# Fitting a nanobody to a secreted Streptomyces protein

A surface that mixes hydrophobic side chains with charged groups poses a chemical problem: a binder must cover the former without stripping water from the latter and leaving them unpaired. The target here, a secreted protein or lipoprotein from Streptomyces, presented such a surface across helices, strands and loops.

Target sequence: MAKSEAVATYEQYWEEMERLYADSHNNGTGLKQFAAGAALAGAKADSKAMHDKGNLITGTVAVGTPTVTKVDIDRRIPNVMISSCLDITNWKVVESGTKKALPLPKDRLTKYVVVSTVERWPEGWRVIKDEPQGTKC

Starting nanobody: EVQLVESGGGVVQPGRSLRLSCAASGFPLYAGYMHWVRQAPGKGLEWIGNIGRFGITSYNPSLKSLVTISRDDSTNTLYLQMNSLRAEDTAIYYCARSLYSNSYFDYWGKGTLVTVSS

Here is the predicted structure of the unmutated complex.
Amino acid sequence: MAKSEAVATYEQYWEEMERLYADSHNNGTGLKQFAAGAALAGAKADSKAMHDKGNLITGTVAVGTPTVTKVDIDRRIPNVMISSCLDITNWKVVESGTKKALPLPKDRLTKYVVVSTVERWPEGWRVIKDEPQGTKC
Amino acid sequence: EVQLVESGGGVVQPGRSLRLSCAASGFPLYAGYMHWVRQAPGKGLEWIGNIGRFGITSYNPSLKSLVTISRDDSTNTLYLQMNSLRAEDTAIYYCARSLYSNSYFDYWGKGTLVTVSS
Repeated sequence: MAKSEAVATYEQYWEEMERLYADSHNNGTGLKQFAAGAALAGAKADSKAMHDKGNLITGTVAVGTPTVTKVDIDRRIPNVMISSCLDITNWKVVESGTKKALPLPKDRLTKYVVVSTVERWPEGWRVIKDEPQGTKC
Repeated sequence: EVQLVESGGGVVQPGRSLRLSCAASGFPLYAGYMHWVRQAPGKGLEWIGNIGRFGITSYNPSLKSLVTISRDDSTNTLYLQMNSLRAEDTAIYYCARSLYSNSYFDYWGKGTLVTVSS
């Protein structure tokens, strides 16, 4: 129950990340339902920096095999840690005006492990931090 | 553990070019933001630029025409190319990581000294 709700929140967070990056007028209202703290503030700043340069990111992100690796329910704000294989192969950077794809580094790895912290708030779960790991997947 | 190790500093004549390296371990460079920052003697930190998880670079506008940031994902190494060096470019050069473009730098290297002197 708690584990499945946290995983569902994590998946919705990435769907809202897709929407945030794809639309220069998106101010993070949808993302705010599933994110808080550093994750929310950082995503809004990152997308704004991208959009201010005239770029968008289009396509989709796959979050492979999200797995709860730690549960800490003895805190005032309970949390879980989720490990997933983030796959950004189909997430492309484009110029917003021309829709022309920007060249990306040829050796770019597009699949990697991310460990995310998800807190249980009274109003629902929130992703508060994502941390890429040194592990490929 | 994230570790960052800069190299390539030294004494260089004005007008020459220099390439600095930052070897990273404990996380992949493409999964966050990597920055170059410098500190001249007796001065504060000056942000040079960064390269983000999608390979897109951003630069301090006053330095944009003089520097290029790149990375090699196969060796997990960040680079700073500096051209047309002047005495005022004498500084300790640091690489640093942030998870997001606007967040604090959570890991720093120890720095590499560049001295531009005739």

All structures and outcomes below were computed from a structural model and remain plausible but untested predictions. Residues were numbered sequentially along each chain, rather than by antibody convention. Each mutant was made from, and compared with, the incumbent, the best design at that point.

## CDR2 and the strands

Binding after the nanobody substitution F54→L was predicted to deteriorate. In CDR2, F54 had rested against a hydrophobic patch formed by target M50, I57, W91 and V93, whereas the mutant could not be placed reliably. The starting design may have depended on the ring's broad surface, and it remained the incumbent.

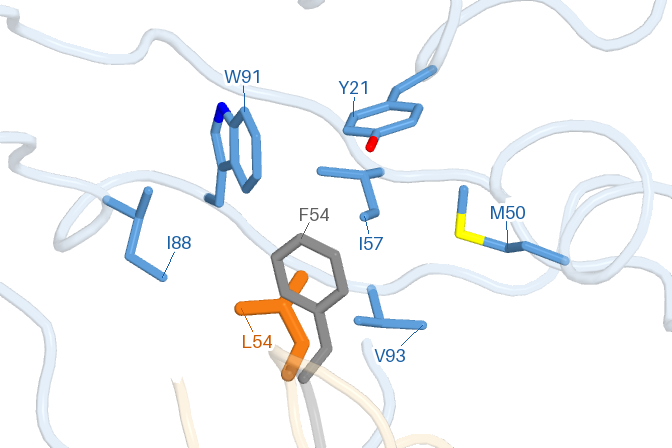
F54→L, with the old side chain gray, the new one orange, and target residues including M50, I57 and W91 blue. Only one of the repeated predictions is pictured each time, with dashes for its possible hydrogen bonds; the text follows the consensus of the predictions, so the two can differ.

## CDR1 and the target loops

For G26→Y with Y30→G, the predicted verdict was strongly favorable, and both were kept. Position 26 only grazed target Q133 and G134, before and after. Removing the ring at 30 sacrificed packing against target L109 and Y112, but binder F27 now met target P132, and binder P28 met L109. Glycine may have let CDR1 settle differently, although neither substitution was tested alone.

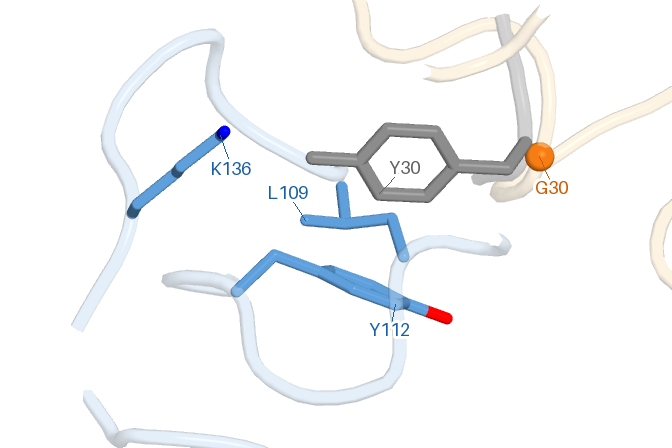
Y30→G beside target L109, Y112 and K136.

Next to this incumbent, the P28→L mutant was predicted to bind better, and it took over. Proline had touched target L109 and Q133; leucine retained L109 and lay along G134, T135 and K136. Its longer nonpolar reach apparently outweighed the loss of a salt bridge from binder R53 to target D46 and a hydrogen bond from binder S58 to target K53.

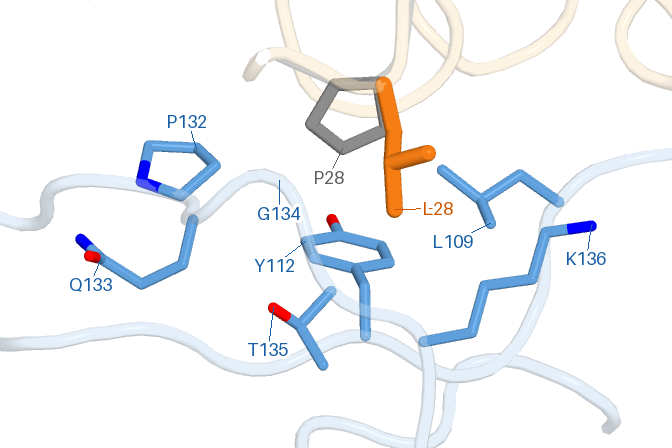
P28→L near target L109 and the stretch from P132 to K136.

## Acidic residues and the hydrophobic patch

G32→Y, F54→L and L99→R together produced a predicted improvement and were carried forward. Where glycine had made no steady contact, Y32 packed against target P132 and hydrogen-bonded to its backbone. In CDR3, R99 exchanged leucine's contact with target E131 for packing on P132, a salt bridge to D130 and a hydrogen bond to that residue's backbone. A positive side chain plausibly suited this acidic stretch.

L54 kept target I57, W91 and V93 but lost M50. Binder R53 gained target W91, while binder S74 left target D107 and binder Y100 lost its bond to the D130 backbone. Leucine at 54, unfavorable alone earlier, was thus accommodated in different company.

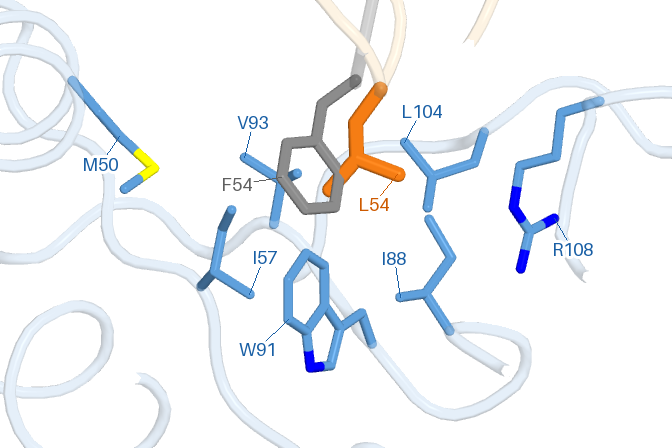
F54→L among target M50, I57, W91 and V93.

Modelled binding after S101→A remained comparable, so serine stayed. Alanine gave up the hydroxyl's hydrogen bonds to target D46 and the A45 backbone, but preserved its own backbone bond to D46; binder R53 also gained target I88. The hydroxyl's bonds may have done little more than repay the cost of removing it from water.

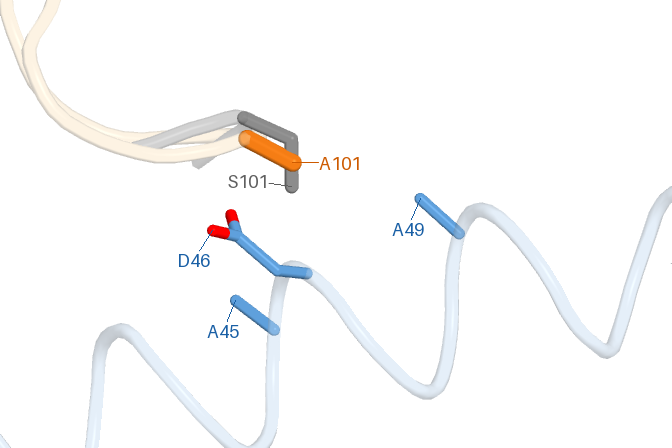
S101→A beside target A45, D46 and A49.

For R53→I, G55→E and N102→D, the computed verdict was favorable, and all three entered the incumbent. I53 retained packing on target W91 while losing arginine's hydrogen bond to Y21. E55 reached target P105, which glycine had not, and D102 lay against target A45 as asparagine had. Binder L54 added target K92, although framework D72 approached the like charge of target D107. A nonpolar residue beside W91 may have helped, but its share could not be separated.

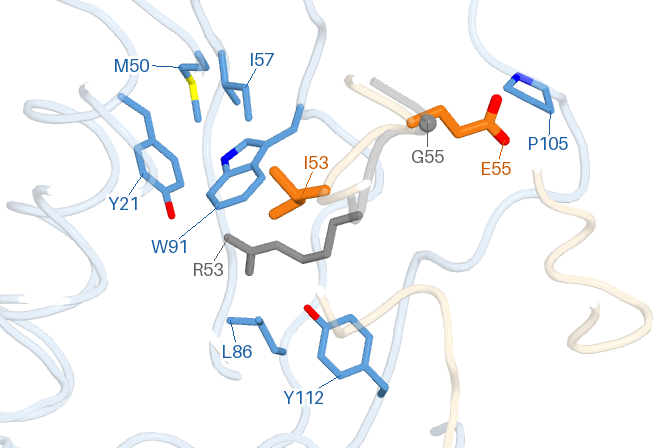
R53→I and G55→E with target Y21, W91 and P105.

## Along CDR1 and CDR2

Against the incumbent, the mutant carrying G30→L and Y33→N was expected to bind worse and was discarded. L30 packed against target L109 and Y112, where glycine had only brushed L109, but N33 largely lost tyrosine's contact with target D46. Binder L28 and L54 lost target T135 and K92, respectively. Neither a new contact from binder I56 to target M50 nor separation of binder D72 from target D107 appeared to compensate.

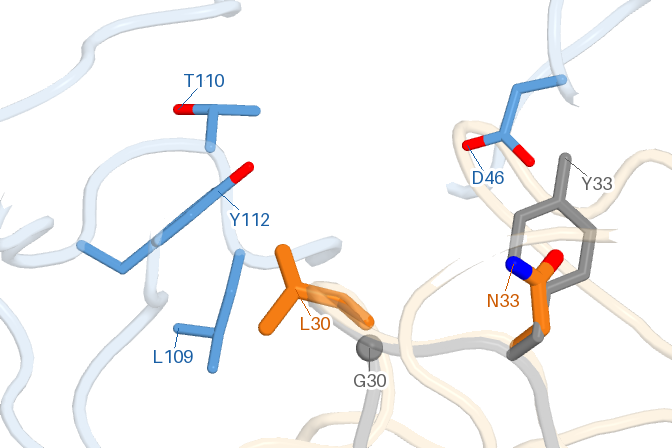
G30→L and Y33→N near target D46, L109 and Y112.

The substitution I56→L brought essentially no predicted change and was not retained. Leucine kept target V93 and traded K53 and I57 for N55, suggesting that this position accepted either aliphatic shape.

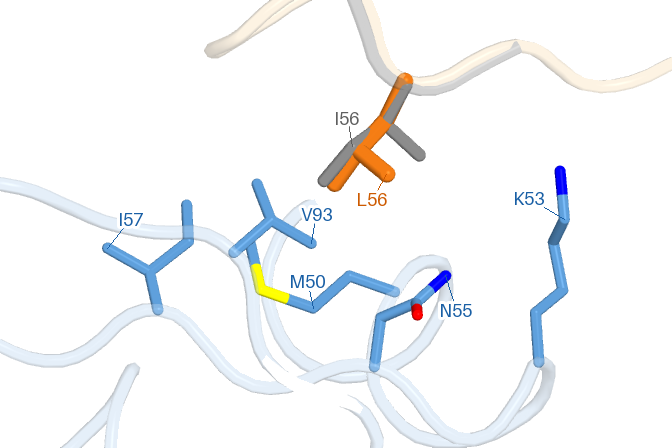
I56→L among target K53, N55, I57 and V93.

## The helical face and its neighbors

Predicted binding after L28→T, Y100→V and S101→Q deteriorated sharply, and the incumbent stood. No dependable bound arrangement emerged, so new contacts could not explain the loss. Shorter side chains might have weakened the packing of L28 on the target loops and of Y100 on target A38, G42 and D46, while glutamine might have crowded serine's place beside A45.

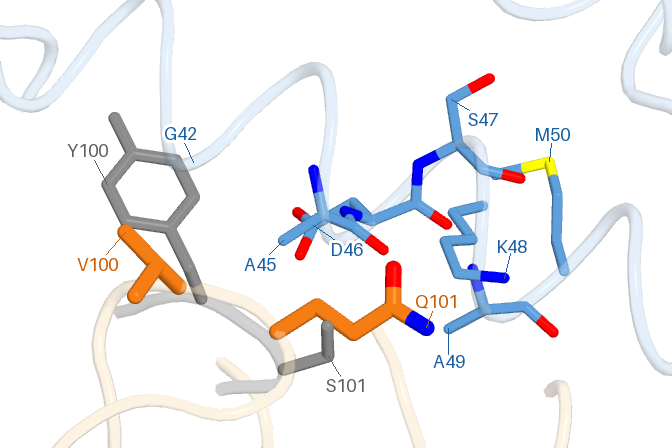
Y100→V and S101Q's shared surroundings, including target G42, A45 and D46, with the mutant overlaid on the incumbent's pose.

For Y32→V with I53→L, the modelled verdict was neutral, and neither was kept. Valine lost the hydrogen bond to target P132 and most of the packing there, while L53 added target Y21 and I57 to W91. Either the effects offset each other or both were small.

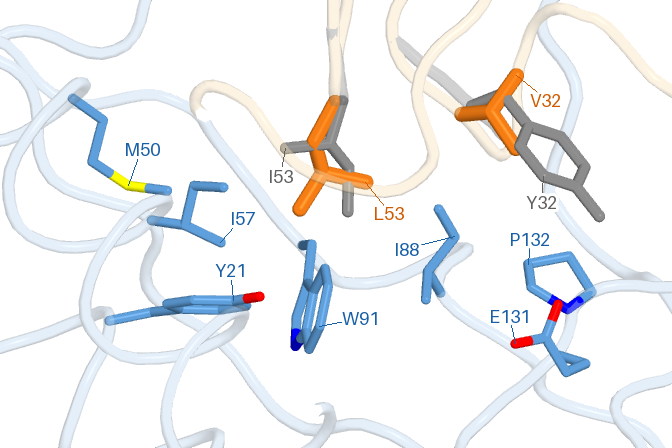
I53→L and Y32→V with target Y21, I57, W91 and P132.

Next to the incumbent, the G30→I, T57→Q and S101→Y mutant was predicted to bind far worse and was set aside. Its position on the target was uncertain. Binder G30 had scarcely touched the target, and T57 had bonded to target K53 through its backbone, which glutamine could also offer. Added bulk at 30 or 101 was a plausible but unproven cause.

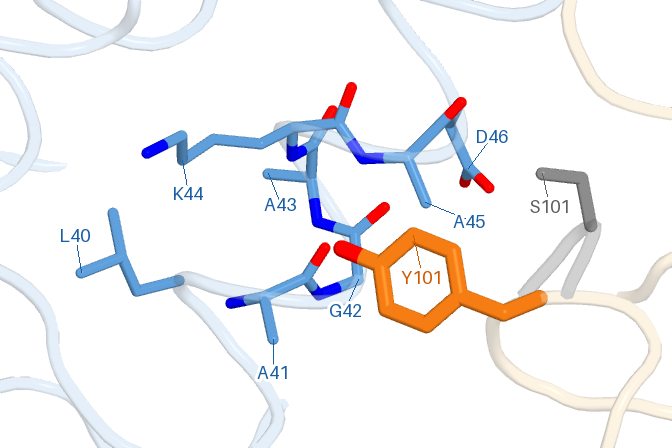
S101→Y overlaid on the incumbent's pose, beside target residues L40 through D46.

## Around target W91

Introducing Y32→L, L54→N and R99→K caused a steep predicted decline, with no reliable complex, and none was adopted. Asparagine put a polar amide where leucine had met target I57, W91, K92, V93 and L104. The other substitutions may have disturbed bonds to target P132 and D130, so the loss could not be assigned to one position.

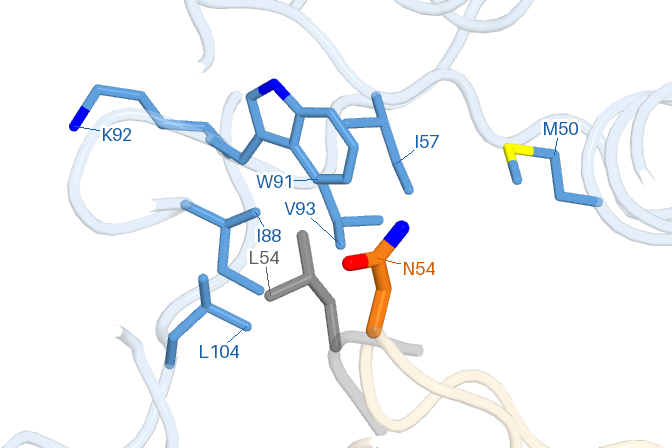
L54→N overlaid on the incumbent's pose, among target I57, W91, V93 and L104.

Computed binding after I53→L alone remained comparable, and isoleucine stayed. Leucine again reached target Y21 and I57 as well as W91, without evident benefit. This suggested that the earlier Y32→V substitution had also cost little.

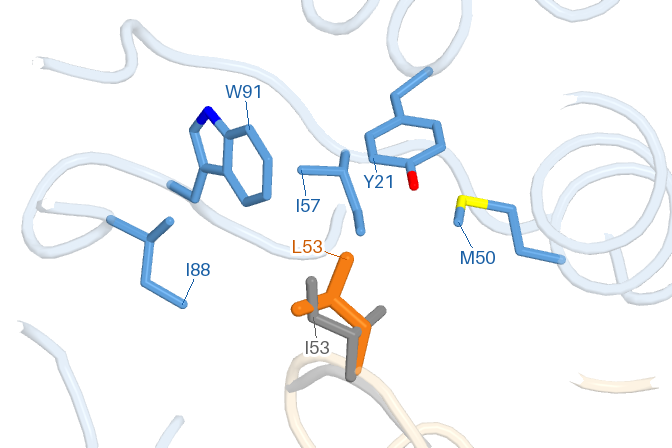
I53→L beside target Y21, I57 and W91.

For Y32→G, I53→R and L54→F, the predicted verdict was strongly unfavorable, leaving the incumbent in place. G32 lost target P132, and R53 exchanged packing on target W91 for hydrogen bonds to Y21 and Y112. F54 gained target M50 and I88 but lost K92 and L104, while binder I56 shifted from target V93 to M50. The three starting residues apparently fitted poorly together in this altered background.

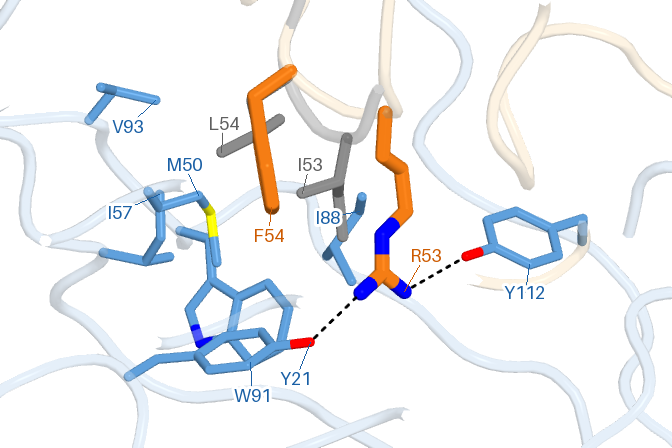
L54→F and I53→R with target Y21, M50, W91 and Y112.

## CDR2 together with CDR3

Compared with the incumbent, the L54→I and Y100→N mutant was expected to bind far worse and was dropped. Of leucine's target partners, I54 retained only V93, and binder I53 lost W91 too. N100 kept target G42 and D46 but no longer reached A38. Packing thinned on both strands and helix, perhaps through branching near the backbone at 54 and loss of the ring at 100.

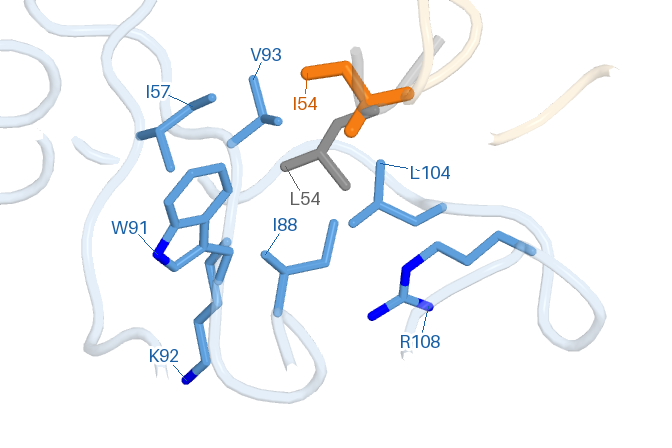
L54→I among target I57, W91, V93 and L104.

Making E55→G, S101→A and Y104→E left predicted binding about the same, and none was carried forward. G55 lost target P105, A101 kept only its backbone bond to target D46, and binder position 104 made no steady contact in either form. Binder I53 gained target Y21, while L54 lost target K92. The lost contacts seemed dispensable in this combination.

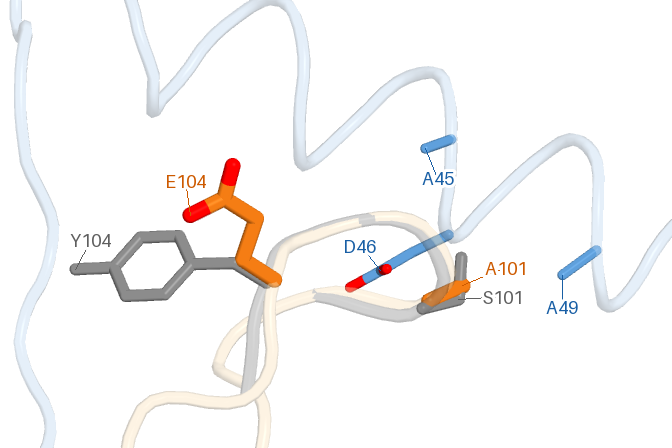
S101→A and Y104→E, shown with target A45, D46 and A49.

## The whole interface

The best design carried G26→Y, P28→L, Y30→G, G32→Y, R53→I, F54→L, G55→E, L99→R and N102→D. It was predicted to bind far better than the start, with a confidently modelled interface.

Final sequence: EVQLVESGGGVVQPGRSLRLSCAASYFLLGAYYMHWVRQAPGKGLEWIGNIGILEITSYNPSLKSLVTISRDDSTNTLYLQMNSLRAEDTAIYYCARSRYSDSYFDYWGKGTLVTVSS

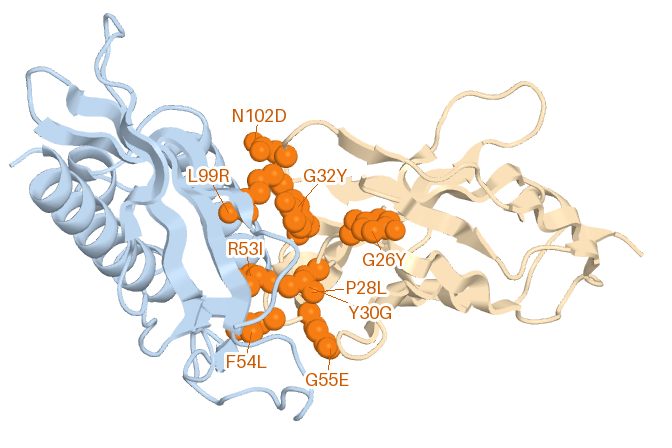
The final complex, with the target pale blue, the binder pale orange and side chains that differ from the start as orange spheres.

The predictions favored a binder that engaged loops, strands and helical face together. Leucine at binder position 28, lying along the target loops, was the only gain isolated by a single substitution. Combined substitutions supported an aliphatic residue at 53 and leucine at 54 against target W91, arginine at 99 opposite target D130, and tyrosines at 33 and 100 beside target D46. Binder positions 32, 55 and 56 tolerated some variation, and 101 accepted serine or alanine.

The predictions argued against bulk at binder positions 30 and 101, asparagine or isoleucine at 54, and smaller replacements for Y100, although each of these warnings came from mutants with several substitutions.